Mutating a helical minibinder against a four-helix bundle

A lysine near the target's C-terminus marks one end of the binding site, where it meets both backbone and side-chain atoms of a binder loop. The target is a four-helix bundle protein from Occallatibacter riparius, and the binder has 83 residues in three helices. Nothing here is measured: all structures and effects on binding are computed.

Target sequence: MDLSEAVYKLTVDFPNSELFGLTNQLRRASVSTASNIAEGYGKCTRGEYVQFLGHARGSNFEVQTQLMLPKRLKFGSDQHRQNAERLSDEVSRMLVAIMTKLRK

Starting binder sequence: SLSAVEHILETLKEILELLKQIFNTDDMDEIGKLLAKVMVKQMKIEALMEAEAQGGKDVDKVVKEFEKVEEELDKAIEEKENQ

A model of the two together, with the target as the first chain:
């Protein structure tokens, strides 16, 4: 249950307002969040784990896409861009492999 | 100090290593523990992206706050395993 709540928080659309976006992300980084996640991780079903992995895959794709946008490429070297693409691809493949394994 | 991109790349490497461990075990308790760590690291990446989008001056603050969260998660997991 607590892990399911943390999964939903991971997929929440944050407001574009600076006050609500970053402040909410930092509030989520509280010590109570860590305690709730630790308490809940043993209580999840296989289906809930698969659901989390699906959300994580979506978030990773959004991060990858934003890192590849022309305006984002300015703050990294070509090596950073190549590494981000390679790592994101590997993460995505691993997420799919784990989801397939857990769906059995 | 490292940029947001450098922190995101480092965190992606950490996630990948955790996912490899998850793939290589059938112990559902171990999978749950490792996924908890992945979840916190994914939250960190999202916060780093937001901090960079807002100009980047809060990147170090995000890193510092998530270091605390990761330390507390490790403690809580260790305490649960000693039961």
């Amino acid at each position: 249950m607590d892990l399911s709540e943390a999964v939903y928080k991971l997929t929440v659309d944050f407001p574009n307002s600076e006050l609500f976006g970053l402040t909410n992300q930092l509030r989520r980084a509280s010590v109570s969040t860590a305690s709730n996640i630790a308490e809940g991780y043993g209580k999840c079903t296989r289906g809930e784990y698969v659901q989390f992995l699906g959300h994580a895959r979506g978030s990773n794709f959004e991060v990858q896409t934003q890192l590849m946008l022309p305006k984002r490429l300015k703050f990294g070297s070509d090596q950073h861009r190549q590494n981000a693409e390679r790592l994101s691809d590997e993460v995505s493949r691993m997420l799919v492999a784990i989801m397939t394994k857990l769906r059995k | 100090s490292l940029s947001a991109v450098e922190h995101i790349l480092e965190t992606l490497k950490e996630i990948l290593e955790l996912l490899k461990q998850i793939f290589n075990t059938d112990d559902m308790d171990e999978i749950g523990k490792l996924l908890a760590k992945v979840m916190v690291k994914q939250m960190k990446i999202e916060a780093l992206m937001e901090a960079e989008a807002q100009g980047g001056k809060d990147v170090d603050k995000v890193v510092k706050e998530f270091e605390k969260v990761e330390e507390e998660l490790d403690k809580a997991i260790e305490e649960k395993e000693n039961q």

That lysine is target Lys101. Binder helix 1 runs toward it along target Leu87, Val91, Met94 and Ile98, helix 2 crosses the middle of the site, and helix 3 lies along the other flank. Every mutation is made in the parent, meaning the best binder so far, and each mutant is compared with it.

Following Met28→Leu and Ala53→Gln, the complex is predicted to be about equally stable. At the start of helix 2, Leu28 keeps methionine's packing on target Tyr49, adds a backbone hydrogen bond to it and reaches target Arg46. At the other end, Gln53 only grazes target Arg72 and Leu73, little more than alanine does. The parent stays.

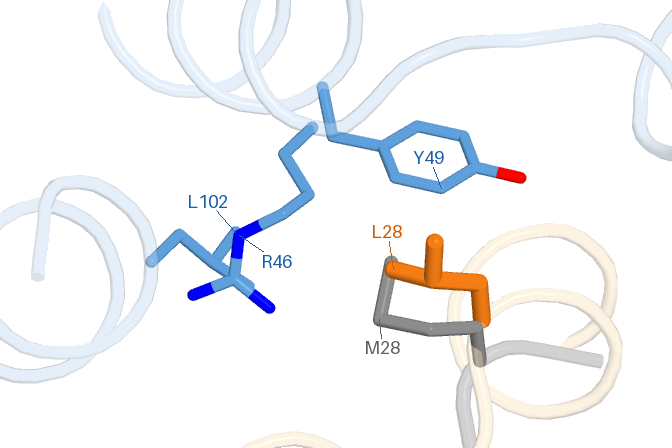
Met28→Leu near target Arg46, Tyr49 and Leu102, with the old side chain gray, the new one orange and target residues blue. Here and below, any dashes link polar atoms that lie close in one sampled model; a bond that most other predictions lack is treated as absent in the text.

The Leu19→Phe and Glu72→Lys substitutions together reduce predicted affinity. In helix 1, Phe19 keeps leucine's contacts with target Val91, Met94, Leu95 and Ile98 and adds Leu53, but binder Leu16 loses target Val91. In helix 3, Lys72 merely brushes target Val31, where glutamate packs. The ring may crowd its neighbor, though either mutation could be responsible, and both are dropped.

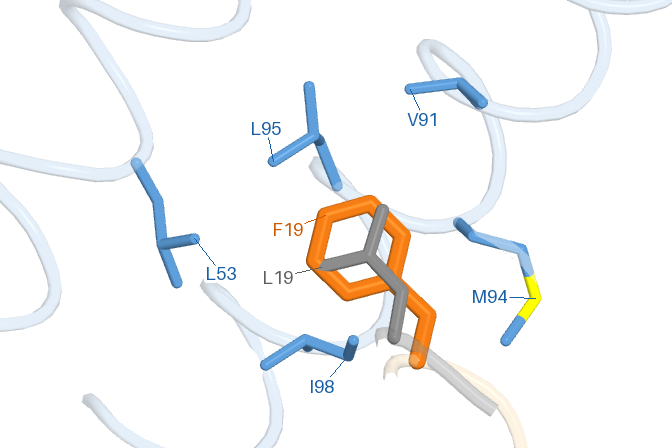
Leu19→Phe among target Leu53, Val91, Met94, Leu95 and Ile98.

With Glu46→His, predicted binding goes up. In helix 2, glutamate hydrogen-bonds to target Ser59. Histidine keeps that bond, adds one to the serine's backbone and packs on target Glu62, while binder Gln42 gains a hydrogen bond to the backbone of target Ala56. Binder Val38 and Glu50 lose some packing. The gain plausibly comes from richer hydrogen bonding and from removing a negative charge near Glu62. This mutant becomes the parent.

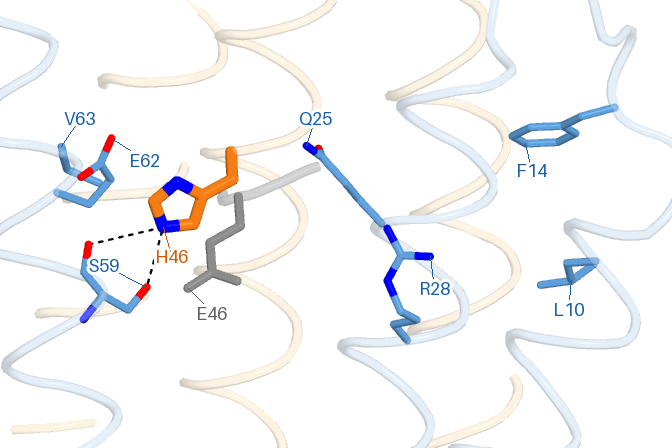
Glu46→His with target Ser59, Glu62, Val63 and surrounding residues.

The variant carrying Leu19→Tyr and Val40→Leu is expected to bind less tightly than the parent. Tyr19 lacks leucine's contact with target Met94, while Leu40 in helix 2 reaches target Ile37, where valine has no steady partner. The hydrogen bonds from binder Gln42 and His46 to target Ala56 and Ser59 disappear. Extra bulk at either position may unseat helix 2, and neither mutation is kept.

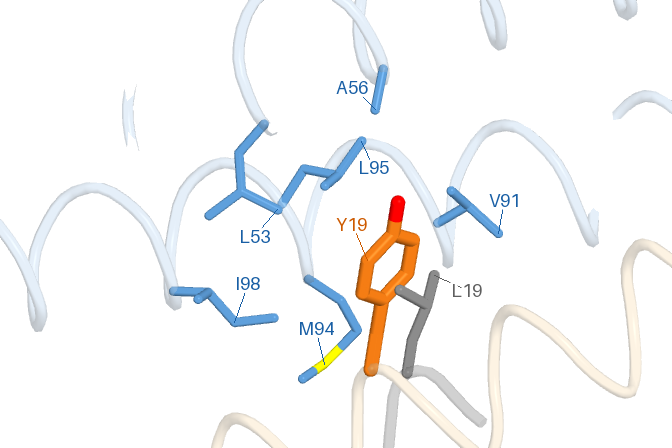
Leu19→Tyr beside target Val91, Met94, Leu95 and Ile98.

After Ala53→Glu and Lys61→Ile, the modelled complex is about as stable as before. Glu53 turns a glancing contact with target Arg72 into a salt bridge, while Ile61 in helix 3 gives up lysine's packing on target Leu19. The effects may cancel, or both may be small, since exposed salt bridges compete with water. The parent is unchanged.

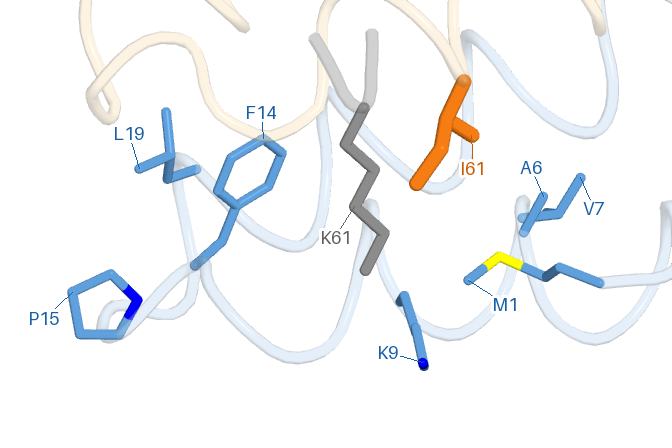
Lys61→Ile near target Phe14, Pro15 and Leu19.

The Phe66→Leu and Glu81→Asn pair is neutral for predicted affinity. Both sit in helix 3. Leu66 packs on target Leu10 and Phe14, where the parent's phenylalanine has no steady contact, and Asn81 loses a faint touch on target Tyr41. The contacts do not explain why the added hydrophobic packing earns nothing. Neither is carried forward.

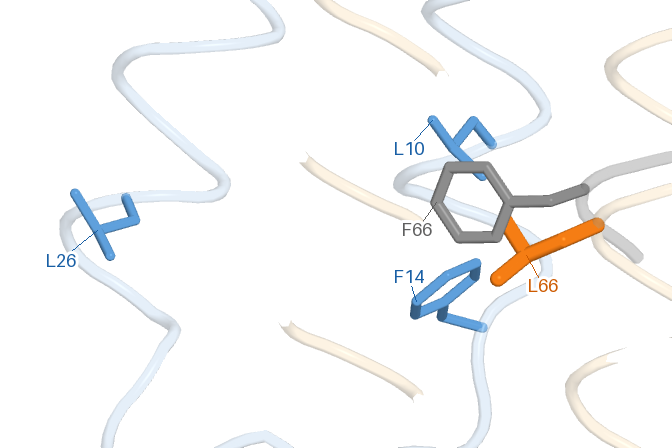
Phe66→Leu with target Leu10, Phe14 and Leu26.

With Phe23→Leu and Gly32→Glu, computed binding falls sharply. At the end of helix 1, Leu23 retains target Met94, Ala97 and Ile98 and the backbone hydrogen bond to Lys101, but loses the ring's packing on that lysine. In helix 2, Glu32 presses on target Tyr41, Gly42 and Tyr49, hydrogen-bonding to the Gly42 backbone, where binder glycine hardly touches. The binder shifts, and its Met28 and Ile31 leave target Tyr49. Glutamate may act as a wedge, but the lost ring could also matter. Both are discarded.

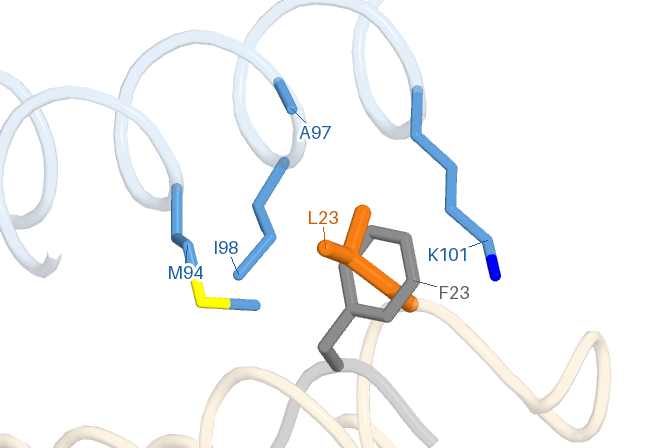
Phe23→Leu against target Met94, Ala97, Ile98 and Lys101.

The Val69→Glu variant should bind about as well as the parent. The binder's placement shifts, and this helix 3 position trades a slight contact with target Leu3 for an equally slight one with Val31. Such loose contact probably leaves room for a charge. Valine stays.

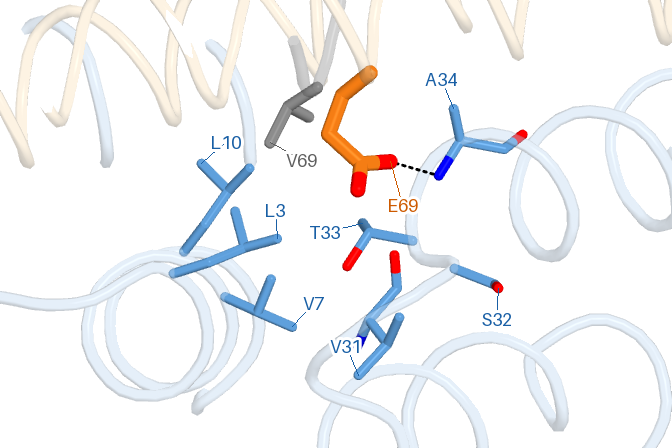
Val69→Glu near target Leu3, Val7, Leu10 and Val31.

Following Leu16→Ile, predicted stability is essentially unchanged. Midway along helix 1, isoleucine keeps target Glu90 and Val91 and exchanges Met94 for Leu87. Binder Lys20 picks up target Met94 as binder Phe23 loses it. The isomer seems to redistribute the packing without improving it, and leucine is retained.

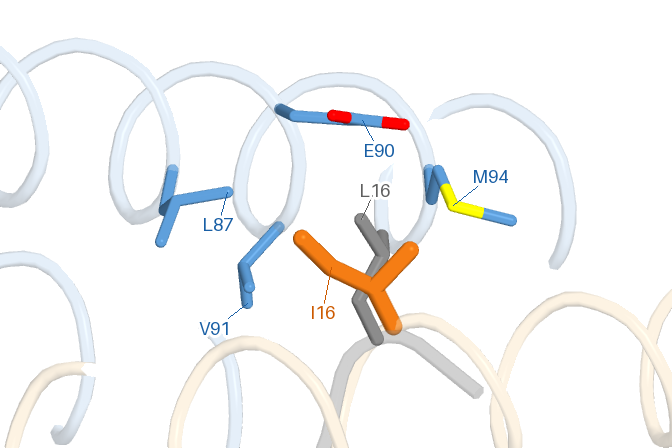
Leu16→Ile with target Leu87, Glu90, Val91 and Met94.

The Glu81→Leu substitution has no clear effect on predicted affinity. Near the binder's C-terminus, glutamate only skims target Tyr41, and leucine finds no lasting partner. A hydrophobic side chain presumably offers little with nothing to cover, and it is not kept.

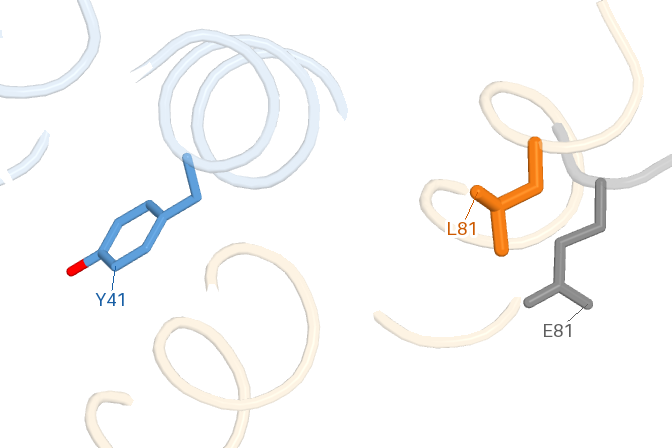
Glu81→Leu near target Tyr41.

With Lys68→Arg, modelled binding stays put. Lysine at this helix 3 position has no steady target contact, and arginine just brushes target Val31. Binder Lys80 gains a hydrogen bond to the backbone of target Glu39, without evident benefit. The exchange preserves charge at a peripheral position, and the parent stands.

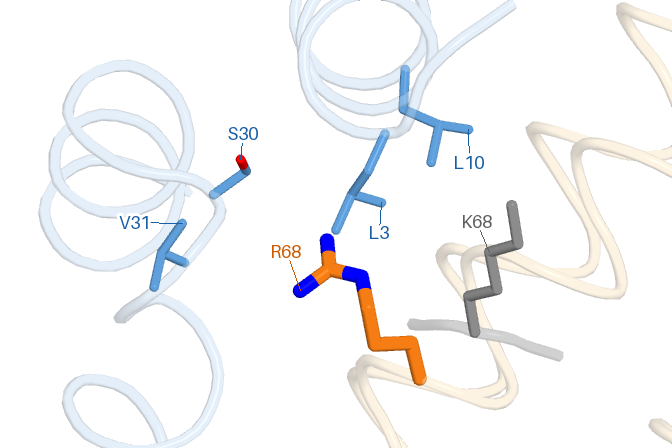
Lys68→Arg near target Ser30 and Val31.

The Lys80→Leu variant is expected to match the parent in binding. Late in helix 3, both side chains pack on target Tyr41, suggesting that lysine's hydrocarbon stem serves as well as leucine. Elsewhere, binder Lys33 gains a hydrogen bond to that tyrosine and binder Leu16 loses target Met94. Lysine stays.

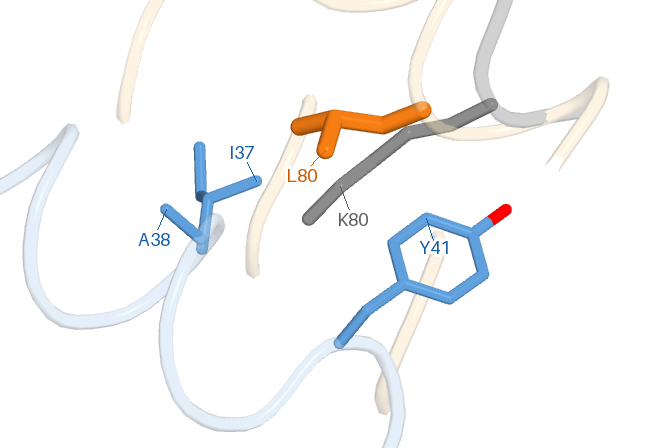
Lys80→Leu beside target Ile37, Ala38 and Tyr41.

After Asp58→Glu, the complex is computed to be equally stable. In the loop before helix 3, the extra methylene turns a marginal contact with target Leu19 into packing. The charge is the same and the gain is apparently too small to matter, so aspartate remains.

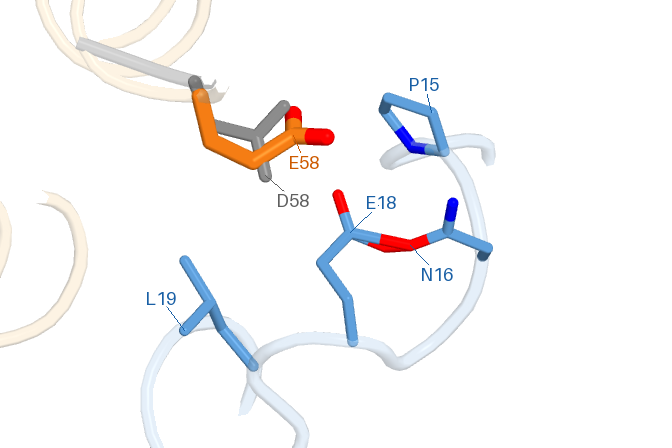
Asp58→Glu with target Pro15, Asn16, Glu18 and Leu19.

The Leu19→Arg and Lys80→Arg substitutions together greatly reduce predicted affinity. No reliable binding arrangement emerges, so the new contacts cannot be read. In the parent, binder Leu19 sits among target Val91, Met94, Leu95 and Ile98, and Lys80 rests on target Tyr41. Burying a charge in that hydrophobic patch is the likelier cause, though it is not tested alone. Both are dropped.

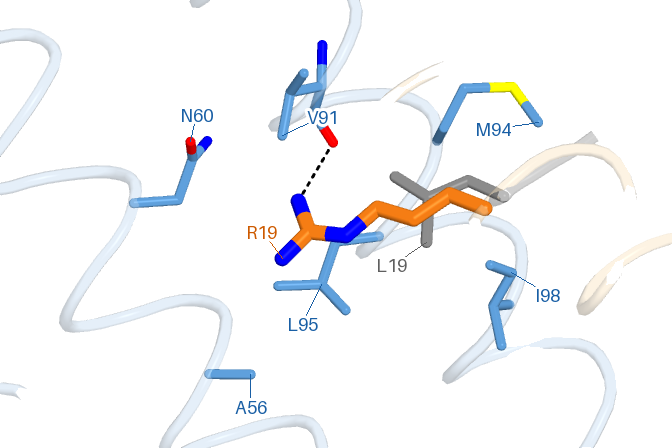
Leu19→Arg with target Val91, Met94, Leu95 and Ile98.

With Lys61→Phe, predicted binding holds level. The ring packs on target Leu10 and Thr23 in place of lysine's contact with target Leu19, and binder Met43 gains target Thr33. Taken with the earlier isoleucine, this suggests that the start of helix 3 tolerates quite different side chains. The parent is kept.

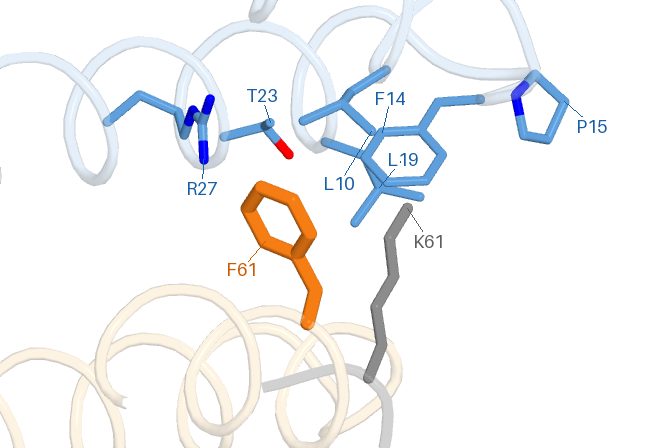
Lys61→Phe near target Leu10, Phe14, Leu19 and Thr23.

The Glu52→Gln variant should bind about as tightly as the parent. Near the end of helix 2, glutamate only grazes target Lys74, whereas glutamine packs on target Phe75. Removing the charge and touching the ring are apparently not enough, and the mutation is not adopted.

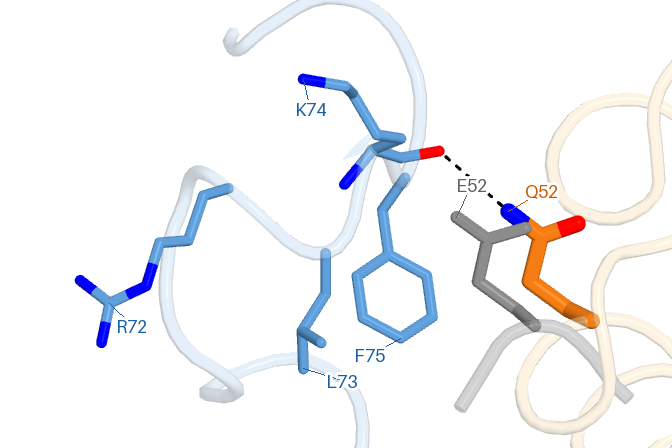
Glu52→Gln beside target Arg72, Leu73, Lys74 and Phe75.

Following Ile22→Met and Glu52→Leu, the complex is predicted to be more stable. In helix 1, Met22 packs on target Ile98 as isoleucine does. Leu52 replaces the faint contact with target Lys74 by packing on Leu73 and Phe75, and binder Leu9 also gains Phe75. Leucine may complete a hydrophobic cluster that polar glutamine cannot, although methionine could share the credit. Both are carried forward.

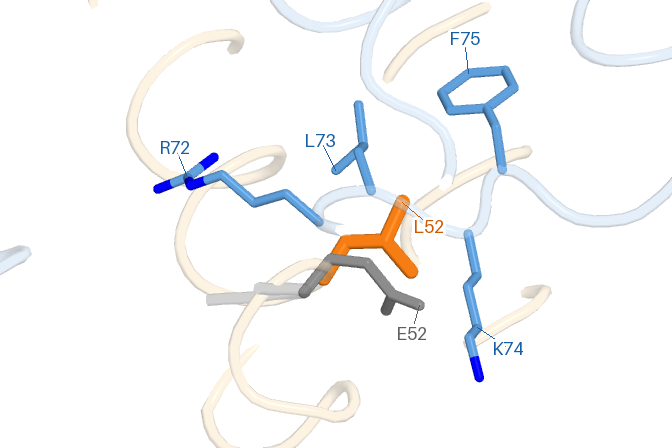
Glu52→Leu beside target Arg72, Leu73, Lys74 and Phe75.

This mutant is the best design overall. It carries Ile22→Met, Glu46→His and Glu52→Leu, and is predicted to bind far better than the starting binder, with a confidently modelled interface.

Final binder sequence: SLSAVEHILETLKEILELLKQMFNTDDMDEIGKLLAKVMVKQMKIHALMEALAQGGKDVDKVVKEFEKVEEELDKAIEEKENQ

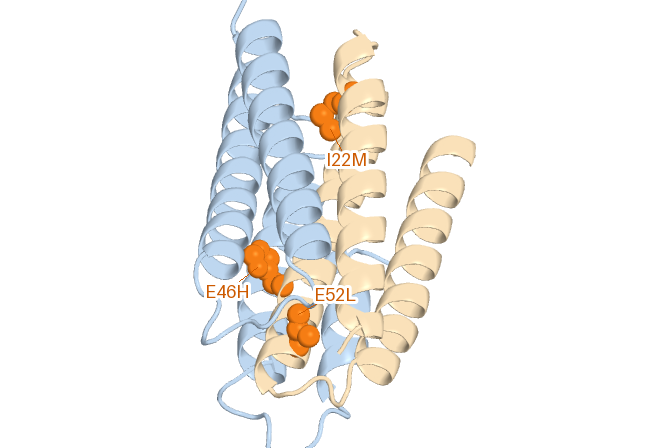
The final complex, with the target pale blue, the binder pale orange and side chains that differ from the start as orange spheres.

The predictions favor a binder that covers the target's stripe from Leu87 to Ile98 with hydrophobic side chains: leucine or isoleucine at binder position 16, leucine at 19, methionine or isoleucine at 22, and phenylalanine at 23. Beyond these, the binder's backbone and Asp26 hold target Lys101. In the center, the models prefer histidine at binder position 46, hydrogen-bonded to target Ser59 and packed on Glu62, with binder Gln42 bonded to the backbone of target Ala56. At the far end, they favor leucine at binder position 52 against target Leu73 and Phe75, a change seen only together with Met22.

The predictions argue against an aromatic or charged residue at binder position 19, and against shrinking binder Phe23 while replacing Gly32 with glutamate, though all of this evidence comes from paired mutations. Added contacts along helix 3 and the loop before it bring no predicted gain, so the models point to helices 1 and 2 as the places where side-chain choice matters most.